The surface this binder covered, on a condensation domain-containing protein from Cyanophyceae, consisted of the edge of a β-sheet, a neighboring helix and the hydrophobic side chains between them. The binder, a 90-residue miniprotein, began with one strand paired to that edge and two helices lying alongside.

Target sequence: MTQNISRADIFEEAEVFVFPASFAQQRLWFFDRLAPENPFYNVSIAVRLTGALNLTALEQTFNEIVRRHETLRTTFVMVEGQLMQAIAPSLTIPLTAIDLRNLSETERETKVEHLASLEAQKPFNLTAGSLLRVTLLQLTETENILLLNLHHK

Starting binder: RRRRRRRREEMEFKLRVFINNDDGEKEIELPPMPYEDIQSLRGTVRKIIDELFDDDDDKELHDIVFDLVFNLFVLAANGDIDELEELLRR

Structure prediction before any mutation:
Amino acid sequence: MTQNISRADIFEEAEVFVFPASFAQQRLWFFDRLAPENPFYNVSIAVRLTGALNLTALEQTFNEIVRRHETLRTTFVMVEGQLMQAIAPSLTIPLTAIDLRNLSETERETKVEHLASLEAQKPFNLTAGSLLRVTLLQLTETENILLLNLHHK
Amino acid sequence: RRRRRRRREEMEFKLRVFINNDDGEKEIELPPMPYEDIQSLRGTVRKIIDELFDDDDDKELHDIVFDLVFNLFVLAANGDIDELEELLRR
Repeated sequence: MTQNISRADIFEEAEVFVFPASFAQQRLWFFDRLAPENPFYNVSIAVRLTGALNLTALEQTFNEIVRRHETLRTTFVMVEGQLMQAIAPSLTIPLTAIDLRNLSETERETKVEHLASLEAQKPFNLTAGSLLRVTLLQLTETENILLLNLHHK
Repeated sequence: RRRRRRRREEMEFKLRVFINNDDGEKEIELPPMPYEDIQSLRGTVRKIIDELFDDDDDKELHDIVFDLVFNLFVLAANGDIDELEELLRR
């Protein structure tokens, strides 16, 4: 069989694996539908890092963790009335950085609590994107807070 | 007179974890930990993460959280990604 690689094949260089959702996944999906945008299944982690932070190494670390854990690359879609899980072969997590270095210490403390609360309350879209959000709060050149939010599927 | 922290023995790592569930928020603070012994660090982080979640939680979730926290701590302590990768392989 002779087949030239089309332009569509270039955009489809990685395969997505699609399976029926497990019973546990179906249960969580239905709960999510009953209360959409409810952050109940979110796990929120705030990590204070003191020292010089290599942002490139940080991004590589998250991409490696996402590579190791298929559940961080899984989305859900209804196909002809059946709930399916779609596992992307790779996923890049954007690192959102918020620069707070120009604020006073008191202003930074208040802003950090506010931003941490907002990110923890933000729901996940189970049909699109990753199940992990990463936000970096830059406090000084040697102090950062990393907000990690992930969906407990 | 101001003391400079020794690079590796004085690194501080604080973790605050909030779990949005029916029980509300839980806040757990990791003590400052020296990073001189990577195996001791791994064991300490593993124990803390296991105490954060009970047996009813998804084990895969526990492993993901452990992986995130441990690698972030090692990264913060070293700062050199090539050296970090070599250390983690051991």

All structures and effects on binding were computed with a model, and none was measured. Each trial mutated the template, meaning the best binder found up to that point.

## Trial 1

The first mutations were Phe13Arg + Lys14Tyr + Glu60Tyr + Leu68His. Phe13 had packed on the target's Val47 and Leu49, Lys14 had paired with its Arg48 backbone, Glu60 had hydrogen-bonded to its Thr71, and Leu68 had sat among its Phe62, Ile65, Leu132 and Leu148. The variant ranked far lower and was dropped. The model could not place it reliably. Putting polar side chains into two hydrophobic patches was a plausible cause.

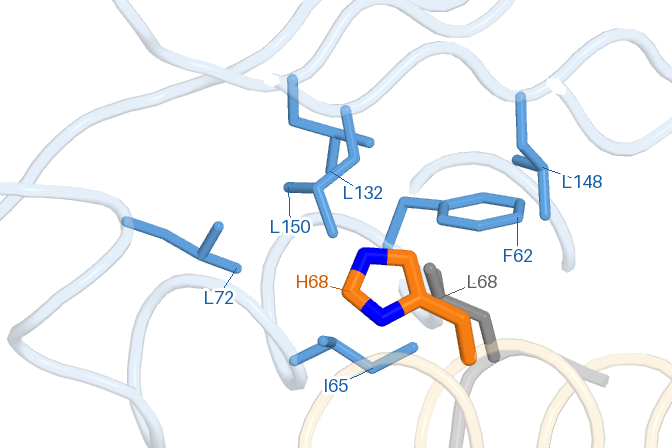
Leu68His near target Phe62, Ile65 and Leu148, with the old side chain gray, the new one orange and the target blue. Only one of the repeated predictions is pictured each time, with dashes for its possible hydrogen bonds; the description keeps to bonds found in a majority of the models.

## Trial 2

Asn21Ser changed a loop residue that grazed the target's Phe40. Predicted affinity was about the same, so the template stayed. Serine merely brushed target Asn38, apparently trading one marginal contact for another.

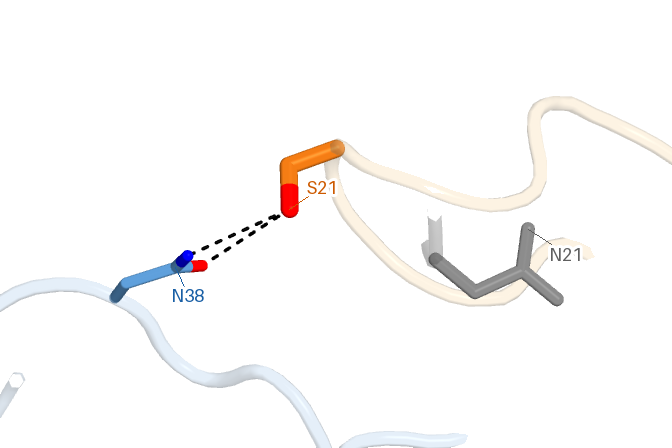
Asn21Ser with target Asn38, the old binder overlaid on the new pose.

## Trial 3

Arg8Asn removed a charge from a loop position with no lasting target contact. The ranking hardly moved, and arginine was retained. Asparagine found no partner either.

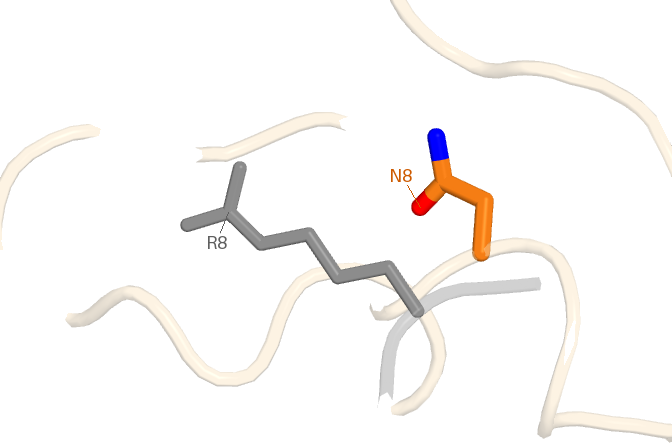
Arg8Asn, with no target residue close enough to draw.

## Trial 4

Next came Phe18Val + Asn71Gly + Leu84Phe + Glu85Arg. Phe18 had paired with the target's Ser44 backbone, Asn71 had skimmed its Thr61 and Arg68, and the other two had no stable contacts. This design was predicted to bind better and became the template.

Phe84 now packed on target Thr61, Glu64 and Ile65, while Arg85 formed a salt bridge with that glutamate. Val18 paired with target Ala46, Gly71 stayed marginal, and the binder's Asp58 gained a hydrogen bond to target His152. A fuller grip on the target helix probably helped, though no mutation was tested alone.

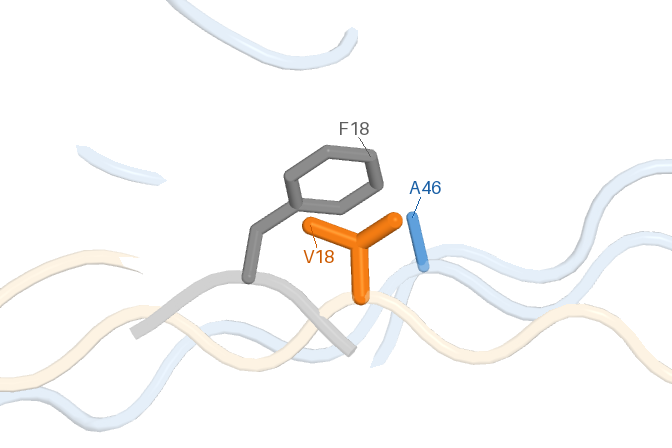
Phe18Val with target Ala46, the old binder overlaid on the new pose.

## Trial 5

Glu12Ile + Gly79Lys altered two loops, where Glu12 lay lightly against target Thr50 and Gly79 against target Asn54 and Ala57. The pair ranked level with the template and was left behind. Ile12 only grazed the target strand and Lys79 made no persistent contact, suggesting both were peripheral.

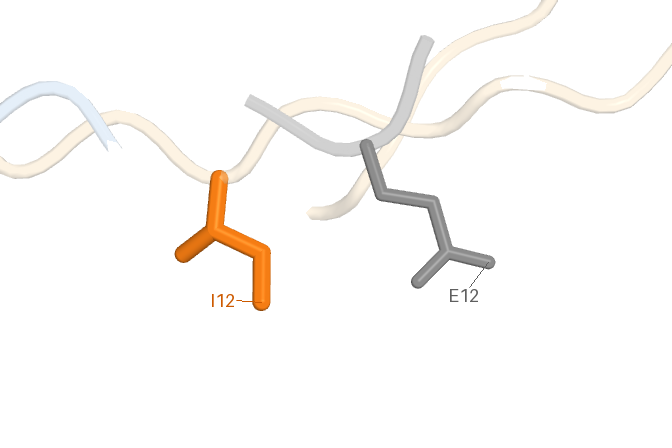
Glu12Ile, the old binder overlaid on the new pose, with no target residue in drawing range.

## Trial 6

Ile19Leu reshaped a strand residue that packed on the target's Ile45. Predicted affinity was essentially unchanged, and isoleucine stayed. Leucine just reached target Val43, but the binder's Ile64 gained packing on target Leu150, perhaps compensating.

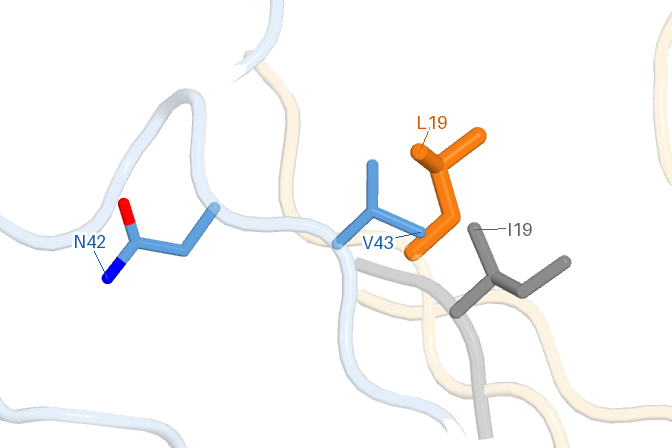
Ile19Leu with target Asn42 and Val43, the old binder overlaid on the new pose.

## Trial 7

Ile81Val trimmed one carbon from a third-helix residue resting on the target's Gln60 and Thr61. The result ranked higher and took over as template. Valine packed on target Gln60 and Glu64. The shorter side chain may have let the helices settle together, although the contacts alone did not explain the gain.

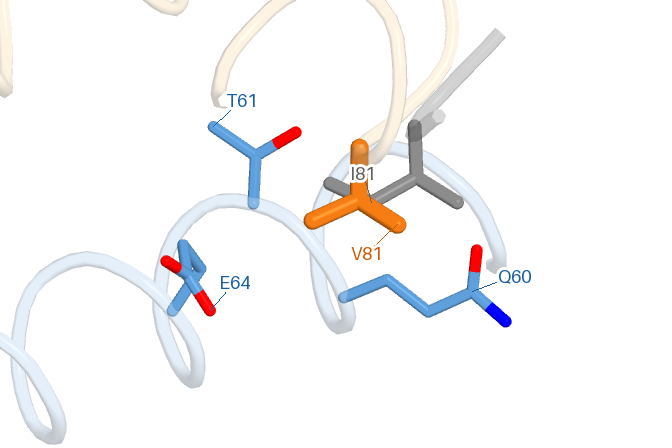
Ile81Val with target Gln60, Thr61 and Glu64.

## Trial 8

In Glu10Gly + Phe13Ile + Leu61Tyr + Leu88Phe, the old residues had respectively brushed target Thr50 and packed on target Val47 and Leu49, Val43 and His152, and Arg68. Predicted affinity was lower, so the set was discarded.

Gly10 lost touch, Ile13 kept its partners, Tyr61 also reached target Leu150 and His151, and Phe88 added a backbone hydrogen bond to target Arg68. However, the binder's Val81 lost its packing on target Glu64. The larger aromatic residues may have nudged the helices out of place.

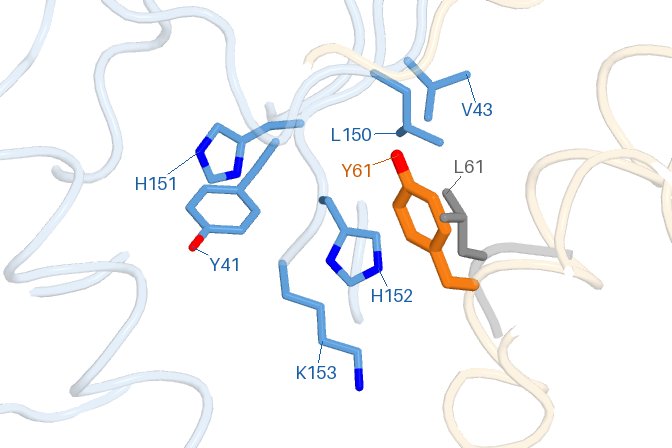
Leu61Tyr with target Val43, Leu150, His151 and His152.

## Trial 9

Arg8Tyr + Leu75Tyr + Phe84Thr + Arg85Asn followed. Arg8 had grazed target Ala52, Leu75 had packed on target Ala57 and Leu58, and Phe84 and Arg85 had held the target helix around Glu64. The variant was expected to be a weaker binder and was not kept.

Tyr8 had no regular partner, while Tyr75 kept its packing and added a hydrogen bond to the target's Asn54 backbone. Thr84 and Asn85 scarcely reached the helix, and losing the aromatic packing and salt bridge likely outweighed that addition.

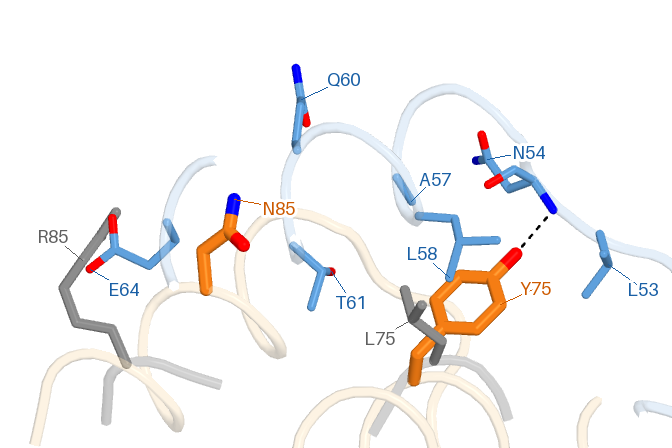
Leu75Tyr and Arg85Asn with target Asn54, Ala57, Leu58 and Glu64.

## Trial 10

Arg16Glu reversed the charge of a strand residue paired with the target's Ala46. It ranked about equally, and the template stood. Glutamate kept the same backbone hydrogen bond, which presumably explained why charge mattered so little.

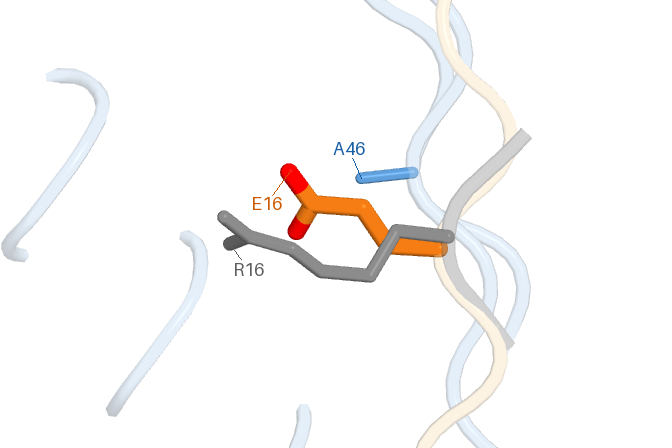
Arg16Glu with target Ala46.

## Trial 11

Ile64Tyr + Leu88Ser replaced an isoleucine nestled against target His69, Leu72 and Leu150 and a leucine lying on target Arg68. The design ranked worse and was set aside. Tyr64 touched the same residues, while Ser88 exchanged packing for a hydrogen bond to the arginine. Either crowding by the ring or the lost nonpolar contact could have been responsible.

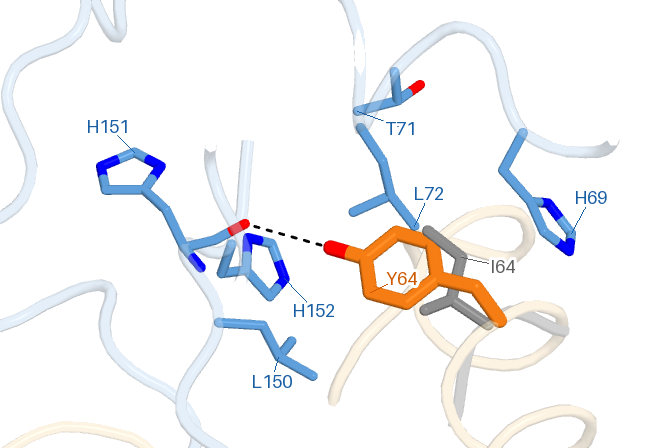
Ile64Tyr with target His69, Leu72 and Leu150.

## Trial 12

The mutations here were Asp22Glu + Val65Leu + Leu75Lys + Phe84Leu. Asp22 had skimmed target Phe40, and Val65 target Val43, Ile45 and Leu150. Leu75 and Phe84 had both packed on the target helix. Predicted affinity was far lower, leaving the template in place.

Glu22 and Leu65 now packed on target Phe40 and Ile45, respectively. But Lys75 gave up target Leu58 for Thr61, and Leu84 retained only that threonine. A charge at a hydrophobic site and the missing ring probably both cost something.

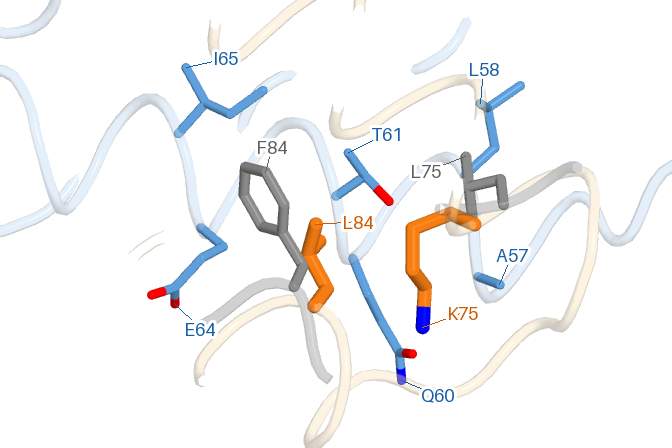
Leu75Lys and Phe84Leu with target Ala57, Leu58, Thr61, Glu64 and Ile65.

## Trial 13

Glu60Leu + Asp67Asn neutralized two acids on the second helix. Glu60 had hydrogen-bonded to target Thr71, while Asp67 had a salt bridge to target Arg68 and a hydrogen bond to target His69. The variant was predicted to bind much worse and was dropped.

Leu60 packed on target His69 and Thr71, and Asn67 kept its packing on target Ile65, but all those polar interactions vanished. Packing evidently could not replace them, though which acid mattered more remained unknown.

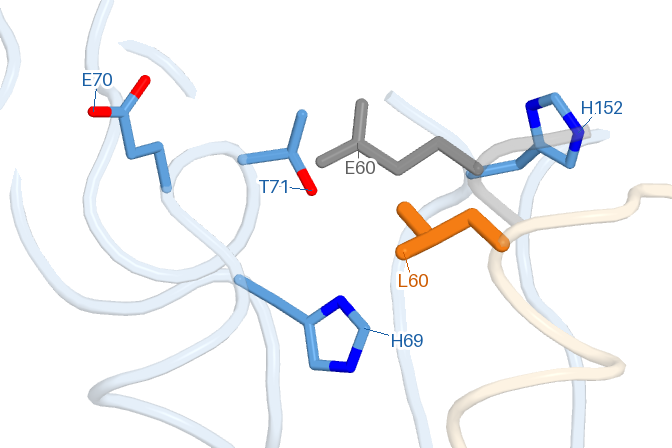
Glu60Leu with target His69 and Thr71.

## Trial 14

Val18Phe + Asp22Lys changed a residue by then paired with the target's Ser44 backbone and another that brushed its Phe40. The ranking was similar, and neither was adopted. Phe18 kept the pairing and added packing on the serine, while Lys22 lost contact. This suggested that valine had contributed little to the gain in trial 4.

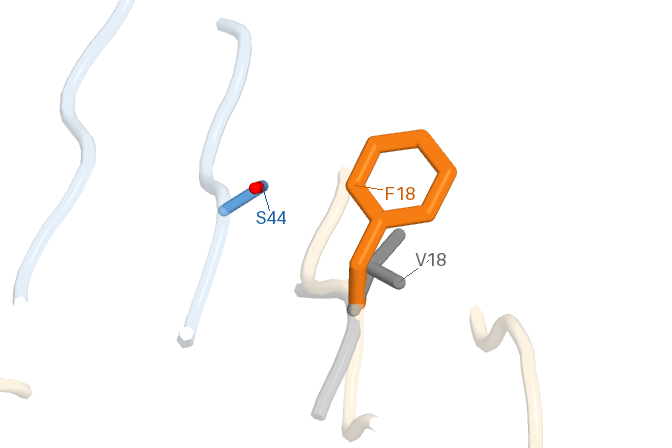
Val18Phe with target Ser44.

## Trial 15

Asn21Gly removed the side chain that grazed target Phe40. Predicted affinity held steady, and the template did too. Glycine made no lasting contact, so, as with serine, the asparagine appeared dispensable.

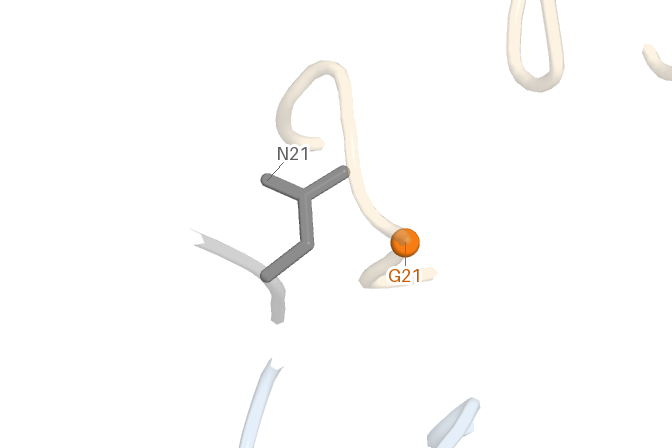
Asn21Gly, the old binder overlaid on the new pose, with no target residue near enough to draw.

## Trial 16

Met11Thr + Val18Met + Asp58Ser + Gly71Thr came next. Met11 had packed on target Leu49 and Thr50, Val18 had paired with target Ser44, Asp58 had hydrogen-bonded to target His152, and Gly71 had skimmed target Thr61. This combination ranked far worse and was abandoned.

Met18 preserved the pairing, but Thr11 lost contact and Ser58 lost the hydrogen bond. Thr71 pressed on target Thr61, while the binder's Leu75 and Val81 shed contacts nearby. Lost anchors and a displaced helix were both plausible causes.

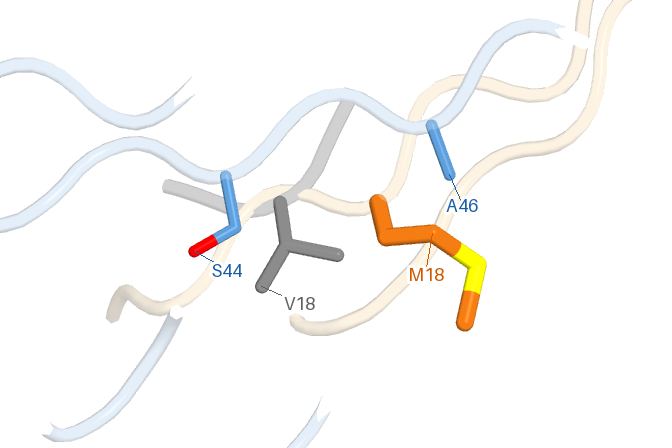
Val18Met with target Ser44 and Ala46.

## Trial 17

Leu68Ile + Ala76Leu altered the second helix, where Leu68 sat among target Phe62, Ile65, Leu132 and Leu148 and Ala76 had no stable contact. The design was expected to be a stronger binder and became the template.

Ile68 kept target Phe62 and Leu148, while Leu76 reached target Leu49 and Gly51. The binder's Leu15 and Leu72 also gained packing on the target strand. Extending the hydrophobic contact likely helped, though the two mutations were never separated.

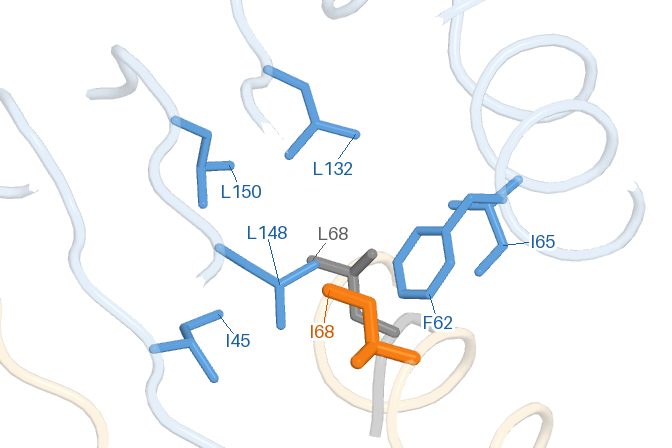
Leu68Ile with target Ile45, Phe62, Ile65 and Leu148.

## The resulting design

The best design carried Phe18Val + Leu68Ile + Asn71Gly + Ala76Leu + Ile81Val + Leu84Phe + Glu85Arg. It ranked far higher than the start, with a confidently predicted interface.

Final binder: RRRRRRRREEMEFKLRVVINNDDGEKEIELPPMPYEDIQSLRGTVRKIIDELFDDDDDKELHDIVFDIVFGLFVLLANGDVDEFRELLRR

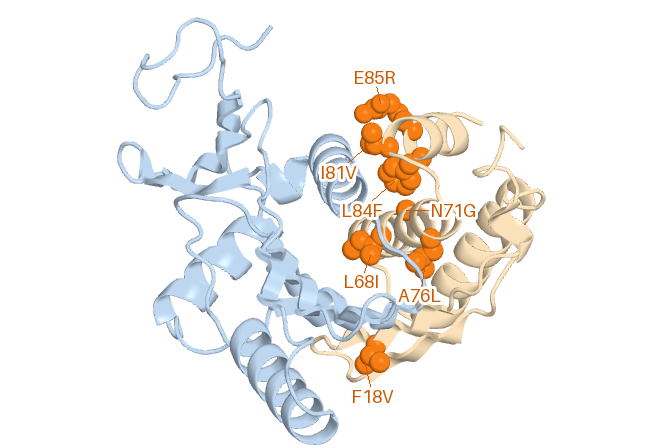
The final complex, with the target pale blue, the binder pale orange and the mutated side chains as orange spheres.

## What this target wants

The predictions favored a binder strand, residues 14 to 20, paired with the target's Ser44 to Thr50. Its bonds ran through the backbone, and side chains at 16 and 18 could vary, as could the loop residue at 21.

Beside it, they favored aliphatic binder residues at 61, 64, 68, 72, 75 and 76, covering target Val43, Leu49, Leu58, Phe62, Leu148 and Leu150. Around this core they favored acids at binder positions 58, 60 and 67, facing target His152, Thr71, and Arg68 with His69. Against the target helix, the preferred binder residues were a small Gly71, a compact Val81, an aromatic Phe84, a positive Arg85 opposite target Glu64, and Leu88 on target Arg68.

Lower-ranking designs put tyrosine, histidine or lysine into the aliphatic core, removed the acids, or shrank Phe84. Those changes always came in groups, so each is a caution that was not tested individually.